# Reviewing a minibinder against an ArsR/SmtB family transcription factor

A tryptophan on the target's C-terminal helix was the landmark of this site, sitting between a cluster of aromatic rings and a stretch rich in leucine. The target was a metalloregulator ArsR/SmtB family transcription factor from Metasolibacillus, possibly one domain of the full protein. The binder had 75 residues, forming two helices joined by an acidic loop.

Target sequence: MAQTAEKYDVFQAIADPTRRQILQLLAHGNQPITNISAQFAISRTAVVKHLTVLEQAQLVAAEKKGREKIYTLHVEGLKEVEDWLQYFELFWDNKLLQLQRLVEE

Starting binder: SSLKEKKKIIKKMVKEMVKFMAEAFNVLKDALDDDDDDDDDEEAKKSLLELFEKYMSKKERKALDIVLEFLKKNQ

Here is the predicted structure of the unmutated complex.
Amino acid sequence: MAQTAEKYDVFQAIADPTRRQILQLLAHGNQPITNISAQFAISRTAVVKHLTVLEQAQLVAAEKKGREKIYTLHVEGLKEVEDWLQYFELFWDNKLLQLQRLVEE
Amino acid sequence: SSLKEKKKIIKKMVKEMVKFMAEAFNVLKDALDDDDDDDDDEEAKKSLLELFEKYMSKKERKALDIVLEFLKKNQ
């Protein structure tokens, strides 16, 4: 069941290129906040705000280990984006195939 | 089928594809639309819309190439 009206939209969360880059970093493994912050030329406070947006959209999760927050990617949160893209790709690719067959007849 | 009928079908298919593309873009625009007009949010929304447009342009190019090749062969 899709939750469409009552939480942060995944599309809004991935709109920011820095947030997309954070997600790409986390795709290679979980990361402590200090390592994430070191990757970007913005303040740690700004990185934390980005991570909060991603967490509210359920794209990342934080776990406290000692004094550090460790962030992990929650790929399930990207399913809405994947389904939306797959819908377009299936329609478009099917039409391209039909067009190509017609031209070749 | 005759060349005239093929051109008619291709025109209809292209119209459907263009309409589908416009609707897809509007879905993304609607998903990004909120009541808060923060300048930082506006740049982020523009960035994603541009990324999607670039992605869809590649799809459009493939369709255009097929149509152009057909028209070239049948001039």
């Amino acid at each position: 069941m899709a939750q469409t009206a009552e939480k942060y939209d995944v599309f809004q969360a991935i709109a920011d290129p820095t947030r997309r880059q954070i997600l790409q970093l986390l795709a290679h493994g979980n990361q402590p906040i200090t390592n994430i912050s070191a990757q970007f030329a913005i303040s740690r406070t700004a990185v934390v705000k980005h991570l909060t947006v991603l967490e509210q959209a359920q794209l990342v999760a934080a776990e406290k280990k000692g004094r550090e927050k460790i962030y992990t990617l929650h790929v399930e949160g990207l399913k809405e984006v994947e389904d939306w893209l797959q819908y377009f790709e299936l329609f478009w690719d099917n039409k391209l195939l039909q067009l190509q067959r017609l031209v070749e007849e | 089928s005759s060349l005239k009928e093929k051109k008619k079908i291709i025109k209809k298919m292209v119209k459907e594809m263009v309409k589908f593309m416009a609707e897809a873009f509007n879905v993304l625009k609607d998903a990004l639309d909120d009541d808060d007009d923060d300048d930082d949010d506006e740049e982020a929304k523009k960035s994603l819309l541009e990324l999607f447009e670039k992605y869809m342009s590649k799809k459009e190019r493939k369709a255009l190439d097929i149509v152009l090749e057909f028209l070239k062969k049948n001039q």

Every structure and binding outcome here came from computation, not measurement.

That tryptophan, the target's Trp92, met both binder helices, and the interface extended to the target's N-terminal region around Phe11 and Ala15. All mutations were in the binder, and each round was built on and compared with the baseline, the best design up to that point.

## Round 1: K6M+F20V

K6M+F20V was expected to weaken the complex. In the first helix, Lys6 had hydrogen-bonded to the backbone of the target's Leu102 and Glu105, whereas methionine only rested against Leu102. Phe20 had spanned the target's Tyr87, Phe88 and Phe91, but valine reached only Phe91. Binder Lys59 also lost its backbone hydrogen bond to the target's Trp92. Either mutation could have been responsible, and neither was kept.

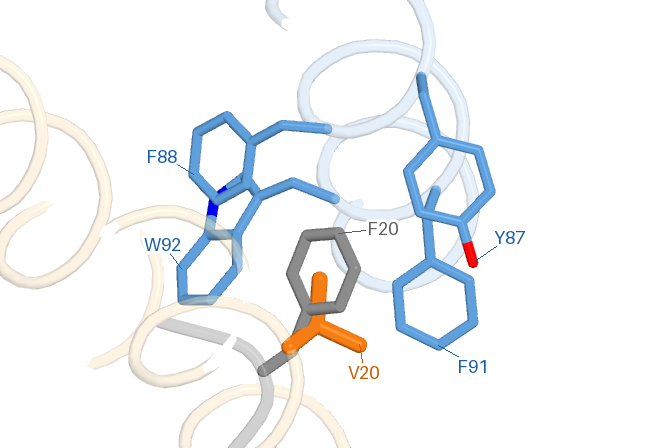
F20V beside the target's Tyr87, Phe88, Phe91 and Trp92, with the old side chain gray, the new one orange and target residues blue. The close-ups each come from a single predicted structure, whose polar contacts are dashed; the text counts only contacts that most of the models share.

## Round 2: A44S

For predicted binding, A44S was severely detrimental. Ala44, early in the second helix, had sat against the target's Ala15 and Asp16, and with serine the binder could no longer be placed reliably. A hydroxyl may have been hard to accommodate in this close fit, and serine also favors helices less than alanine does.

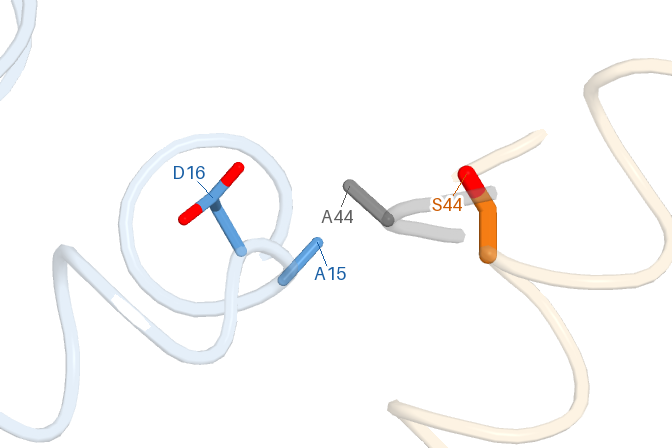
A44S, overlaid on the earlier pose, near the target's Ala15 and Asp16.

## Round 3: S47R+K62H

With S47R+K62H, predicted binding went sharply downward. In the second helix, Ser47 had hydrogen-bonded to the target's Arg20, and Lys62 had lain against its Leu96. The variant had no dependable binding pose. Placing one arginine beside another could have caused repulsion and crowding, although the histidine's share remained unknown.

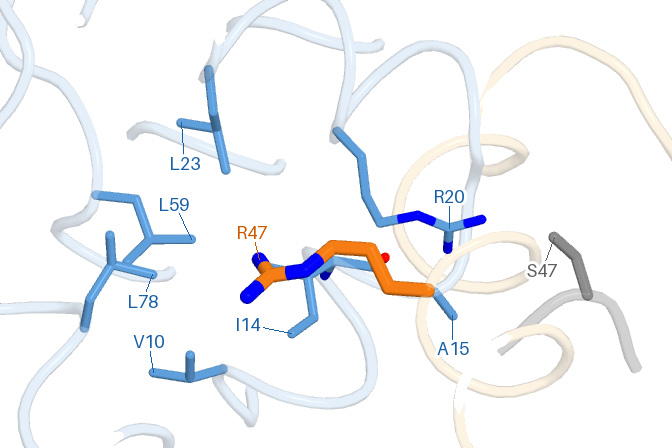
S47R, overlaid on the earlier pose, near target residues including Ile14, Ala15 and Arg20.

## Round 4: F52P

Following F52P, the binder was predicted to bind far more weakly. Phe52 had met the target's Trp84 from within the second helix, and the variant's position was left uncertain. Proline removed the aromatic ring and, lacking a backbone NH, probably disturbed the helix too.

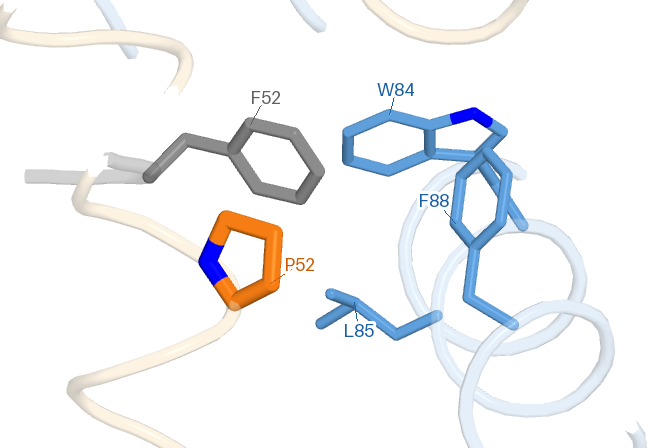
F52P, overlaid on the earlier pose, near the target's Trp84, Leu85 and Phe88.

## Round 5: L28S

L28S was expected to weaken the complex greatly. Leu28, in the first helix, had bridged the target's Phe11 and Trp84, and no trustworthy arrangement emerged without it. Small, polar serine was presumably unable to fill the greasy space between those rings.

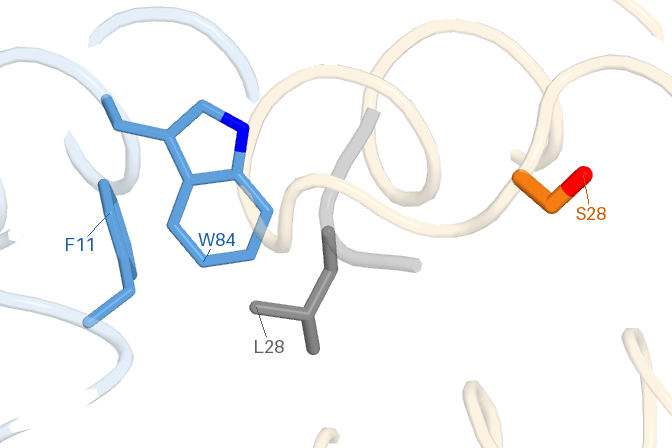
L28S, overlaid on the earlier pose, near the target's Phe11 and Trp84.

## Round 6: M17Q+A24K

M17Q+A24K was highly detrimental to modelled binding. In the first helix, Met17 had nestled among the target's Trp92, Lys95 and Leu96, while Ala24 touched its Phe88. The variant could not be docked with confidence. Both mutations put polar groups on a largely hydrophobic face, and this round could not separate their effects.

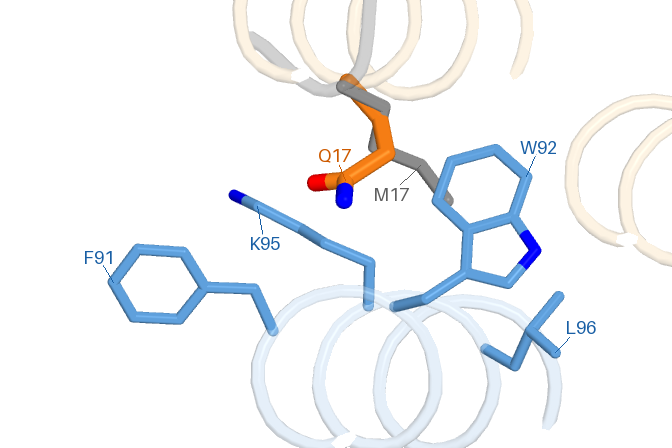
M17Q with the target's Phe91, Trp92, Lys95 and Leu96.

## Round 7: L32M

L32M moved predicted binding in neither clear direction. Leu32, at the end of the first helix, had contacted the target's Phe11 and Gln12. Methionine held on to Phe11, and its backbone hydrogen-bonded to Gln12. Either hydrophobic side chain seemed adequate, and the baseline kept leucine.

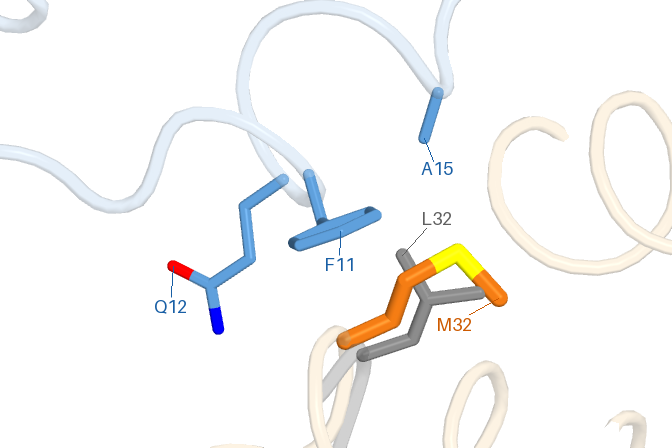
L32M with the target's Phe11, Gln12 and Ala15.

## Round 8: F20Y+A44F+K45Q

Following F20Y+A44F+K45Q, modelled binding was much weaker. Phe20 had occupied the target's aromatic cluster, Ala44 had fitted against its Ala15 and Asp16, and Lys45 had only grazed Ala15. No reliable pose remained. Since even serine had been poorly tolerated at binder position 44, the bulky ring there was a plausible but unproven cause.

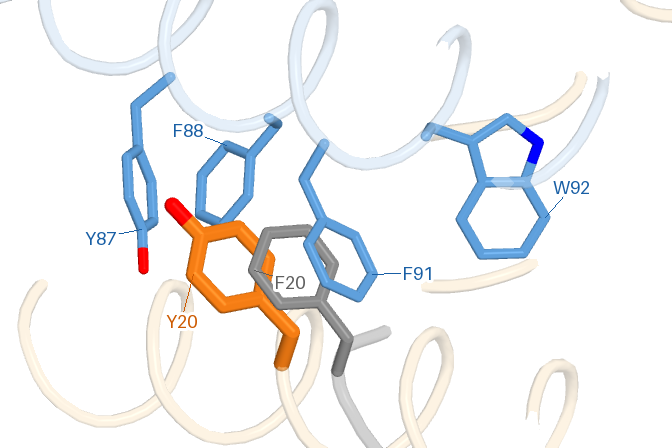
F20Y, overlaid on the earlier pose, near the target's Tyr87, Phe88, Phe91 and Trp92.

## Round 9: M17V

M17V was expected to destabilize the complex severely. With valine replacing the methionine that had reached the target's Trp92, Lys95 and Leu96, the binder's placement became uncertain. Valine is hydrophobic but short and branched, and glutamine, tried earlier in a pair, is long but polar. The position appeared to need both reach and nonpolar character.

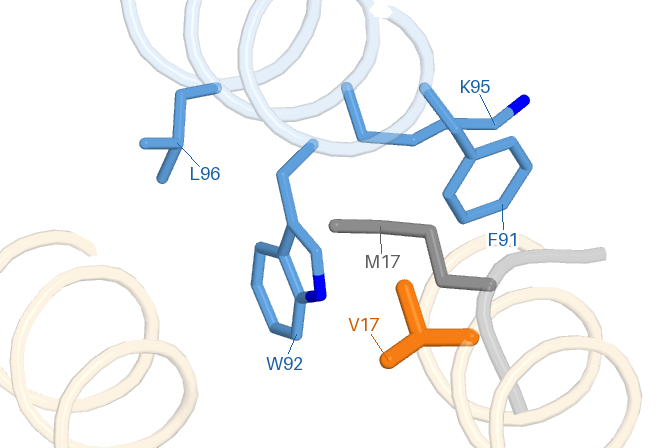
M17V with the target's Phe91, Trp92, Lys95 and Leu96.

## Round 10: V27E

For predicted binding, V27E was beneficial. Val27, in the first helix, had made a nonpolar contact with the target's Trp84, and glutamate formed a hydrogen bond to it instead. A tryptophan's indole NH can donate to a carboxylate, which probably explained the gain. V27E entered the baseline.

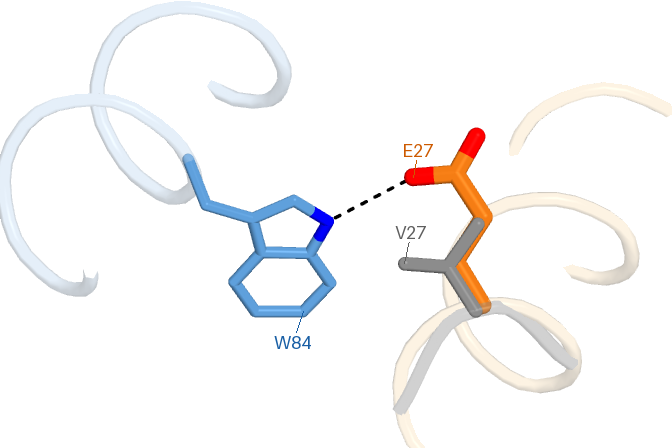
V27E with the target's Trp84.

## Round 11: K45V+Y55F

K45V+Y55F sent predicted binding steeply downward. In the second helix, Lys45 had only brushed the target's Ala15, while Tyr55 had leaned on its Phe88 and Glu89 and hydrogen-bonded to the latter. The variant lacked a credible pose. Losing the tyrosine hydroxyl or introducing valine, a poor helix former, might have mattered, but neither was tested alone.

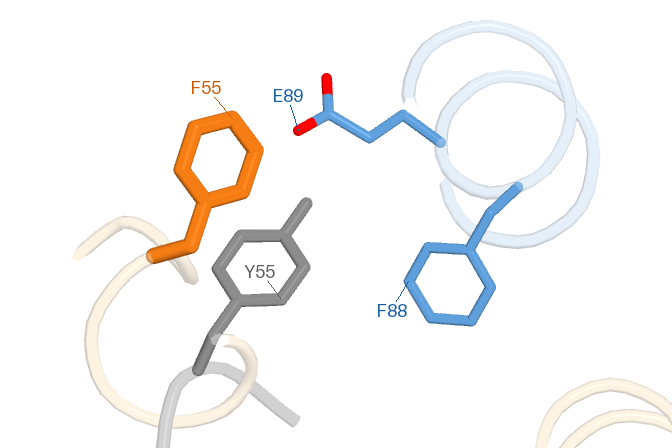
Y55F, overlaid on the earlier pose, near the target's Phe88 and Glu89.

## Round 12: K15S+A31I+Y55L

After K15S+A31I+Y55L, the binder was predicted to bind more weakly. Binder position 15 made no lasting target contact in either form. Ile31 added the target's Tyr8 to alanine's contact with Phe11, while Leu55 gave up Phe88 and Glu89 and merely skimmed Leu85. Farther along, binder Ile66 and Val67 lost the target's Leu96 and Leu99, respectively. These losses may have outweighed the added packing, and the set was dropped.

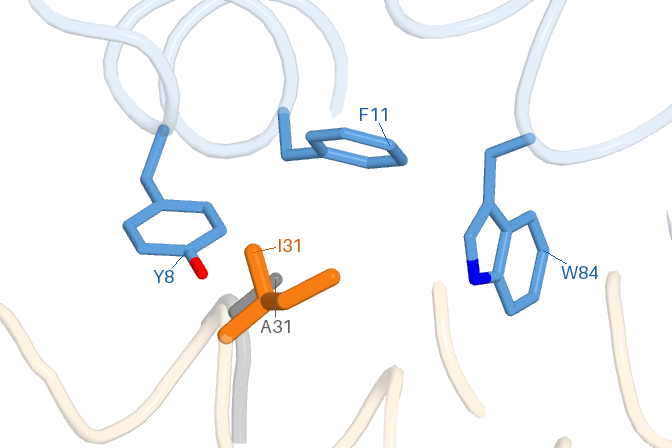
A31I with the target's Tyr8, Phe11 and Trp84.

## Round 13: I10M+D34Y

I10M+D34Y was expected to leave the complex about as stable as before. Ile10, in the first helix, had touched the target's Leu99 and Leu102, but methionine kept only Leu102. In the loop, tyrosine replaced Asp34's hydrogen bond to the target's Gln12 with a glancing contact. Binder Lys6 also lost its hydrogen bond to the target's Leu102 backbone. These losses apparently cost little, and the baseline stood.

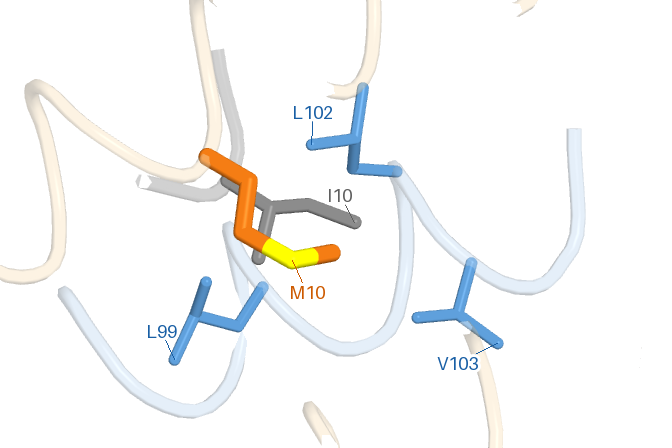
I10M with the target's Leu99, Leu102 and Val103.

## Round 14: K19T+M21S

K19T+M21S was beneficial to computed binding. In the first helix, position 19 had no stable target contact before or after. Met21 had pressed against the target's Phe88 and Trp92, whereas serine scarcely reached Trp92.

Around them, binder Met17, Phe20 and Phe52 gained the target's Phe91, Trp92 and Phe88, respectively. Binder Met17 and Ile66 lost the target's Leu96, and Lys59 lost its salt bridge to the target's Asp93. The smaller serine may have let the aromatic rings settle together, though threonine's contribution was not isolated. Both mutations were carried forward.

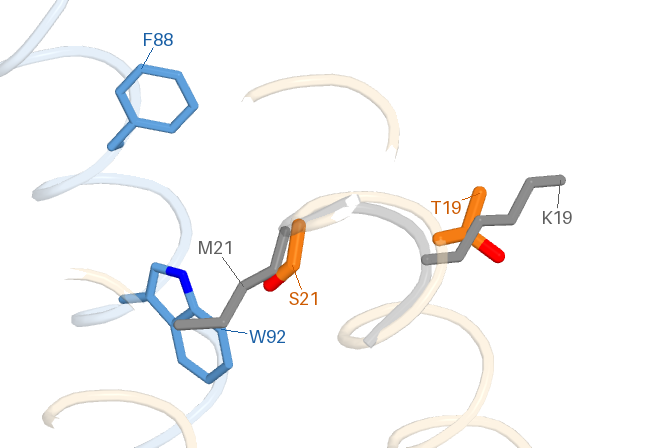
M21S and K19T with the target's Phe88 and Trp92.

## Round 15: I66L

With I66L, predicted binding held roughly level. Late in the second helix, leucine kept the target's Leu99 and exchanged Val103 for Gln100. Binder Glu69 and Lys73 picked up Val103, the lysine through a hydrogen bond to its backbone, while Ile10 lost the target's Leu102. The changes seemed to balance, and isoleucine stayed.

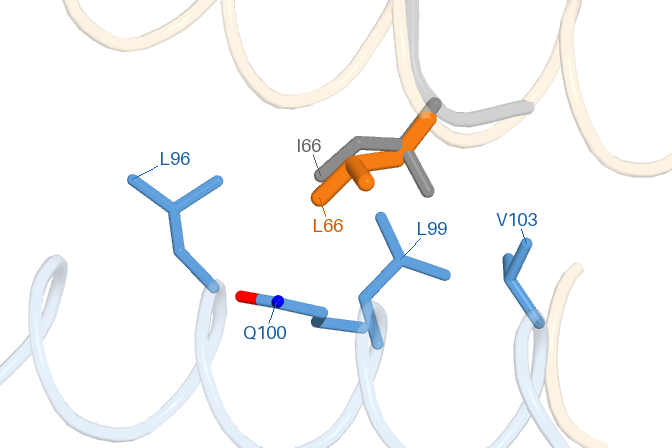
I66L with the target's Leu96, Leu99, Gln100 and Val103.

## Round 16: A24K+Y55L+E69Q

Following A24K+Y55L+E69Q, the binder was predicted to bind more strongly. Ala24 had reached only the target's Phe88, but lysine extended across Trp84, Tyr87 and Phe88, plausibly laying its hydrocarbon stem against the rings. Leu55 retained Phe88 while giving up the hydrogen bond to Glu89, and Gln69 made a faint new contact with the target's Gln100. Binder Ser21 gained a hydrogen bond to the target's Trp92, and Ala31 and Lys59 gained its Tyr8 and Phe88, respectively.

All three mutations joined the baseline, with no way to credit just one. A24K and Y55L had each appeared in an unfavorable combination, so their effects may have depended on the accompanying residues.

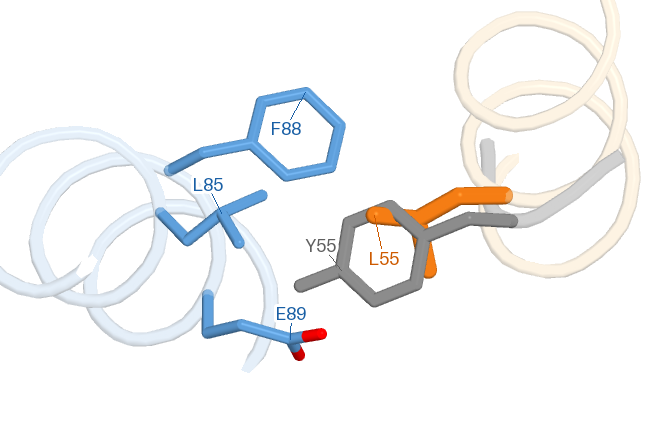
Y55L with the target's Leu85, Phe88 and Glu89.

## Round 17: K24L+A31I+E60V

K24L+A31I+E60V was expected to weaken the complex. Leu24 met the same target rings as lysine had, and Val60, in the second helix, still touched the target's Trp92. Ile31 kept the target's Tyr8 and Phe11 and added a backbone hydrogen bond to Gln12. These contacts did not explain the decline, though binder Asp41 came close to the target's Asp16 and may have been repelled. The set was not kept.

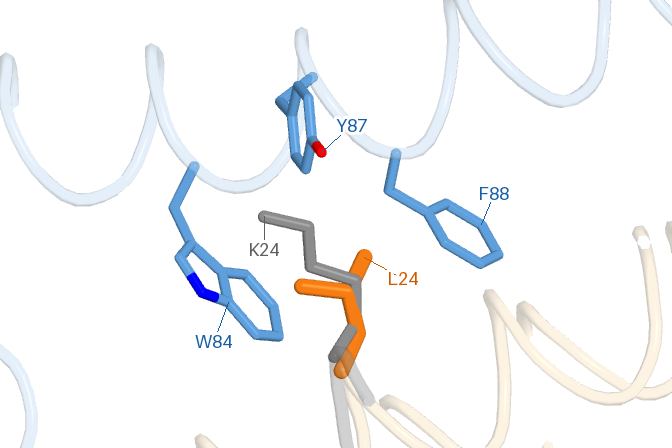
K24L with the target's Trp84, Tyr87 and Phe88.

## Round 18: F52H

For predicted binding, F52H was strongly detrimental. Phe52 had contacted the target's Trp84 and Phe88, while histidine kept only Trp84, and binder Ala31 lost the target's Tyr8 and Phe11. Together with the proline result, this suggested a need for a large, nonpolar ring.

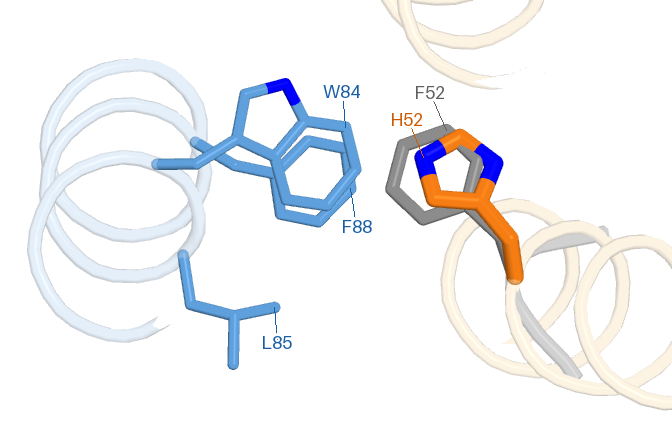
F52H with the target's Trp84, Leu85 and Phe88.

## Round 19: D37G

D37G produced no clear shift in predicted binding. Neither aspartate nor glycine at this loop position held a contact with the target, which probably explained the tolerance. The baseline was unchanged.

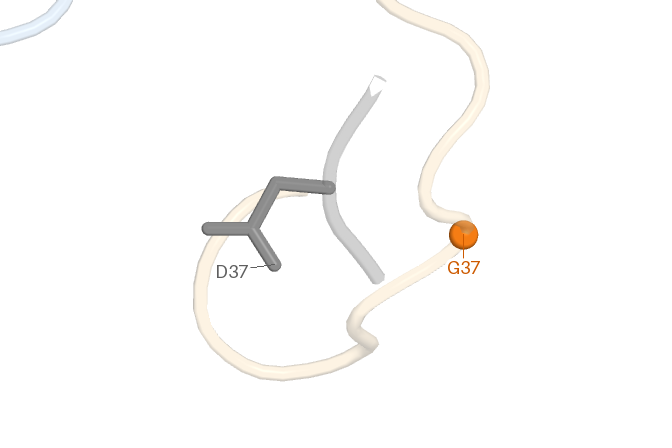
D37G, with the old binder overlaid on the new pose and no target residue close enough to draw.

## The resulting design

The best design came from round 16 and carried K19T+M21S+A24K+V27E+Y55L+E69Q. It was predicted to bind far better than the starting design, with a confidently modelled interface.

Final binder: SSLKEKKKIIKKMVKEMVTFSAEKFNELKDALDDDDDDDDDEEAKKSLLELFEKLMSKKERKALDIVLQFLKKNQ

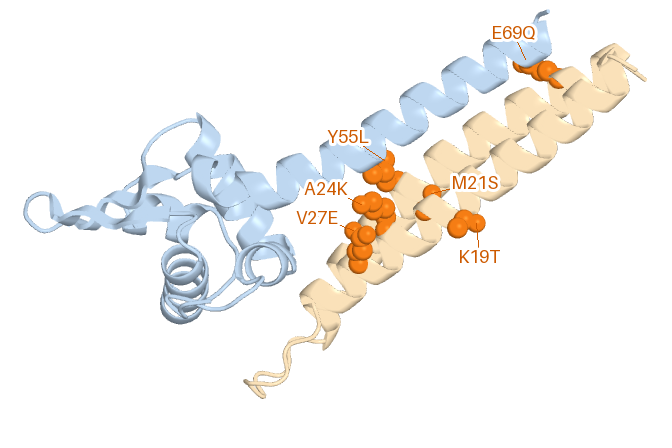
The whole final complex, with the target pale blue, the binder pale orange and side chains that differ from the start as orange spheres.

## What this target wants from a binder

The predictions favored hydrophobic coverage of the target's Phe11 and its aromatic run from Trp84 to Trp92. On the binder, single mutations supported a long, flexible methionine at 17, leucine at 28 and phenylalanine at 52. Phe20 also sat centrally, although it was changed only in combinations. Near the target's Ala15 and Arg20, the predictions favored alanine at binder position 44 and, less certainly, serine at 47.

Polar side chains were favored where they could partner a tryptophan: binder Glu27 with the target's Trp84 and, with less direct evidence, Ser21 with its Trp92. Binder Lys24 and Leu55 suited the aromatic patch as part of a combination. Binder positions 10, 32 and 66 tolerated similar hydrophobic residues, and loop positions 34 and 37 appeared permissive.

The predictions argued against shortening binder Met17, making Leu28 or Phe52 more polar, enlarging Ala44 or putting proline in the second helix. More tentatively, they discouraged placing like charges beside the target's Arg20 or Asp16.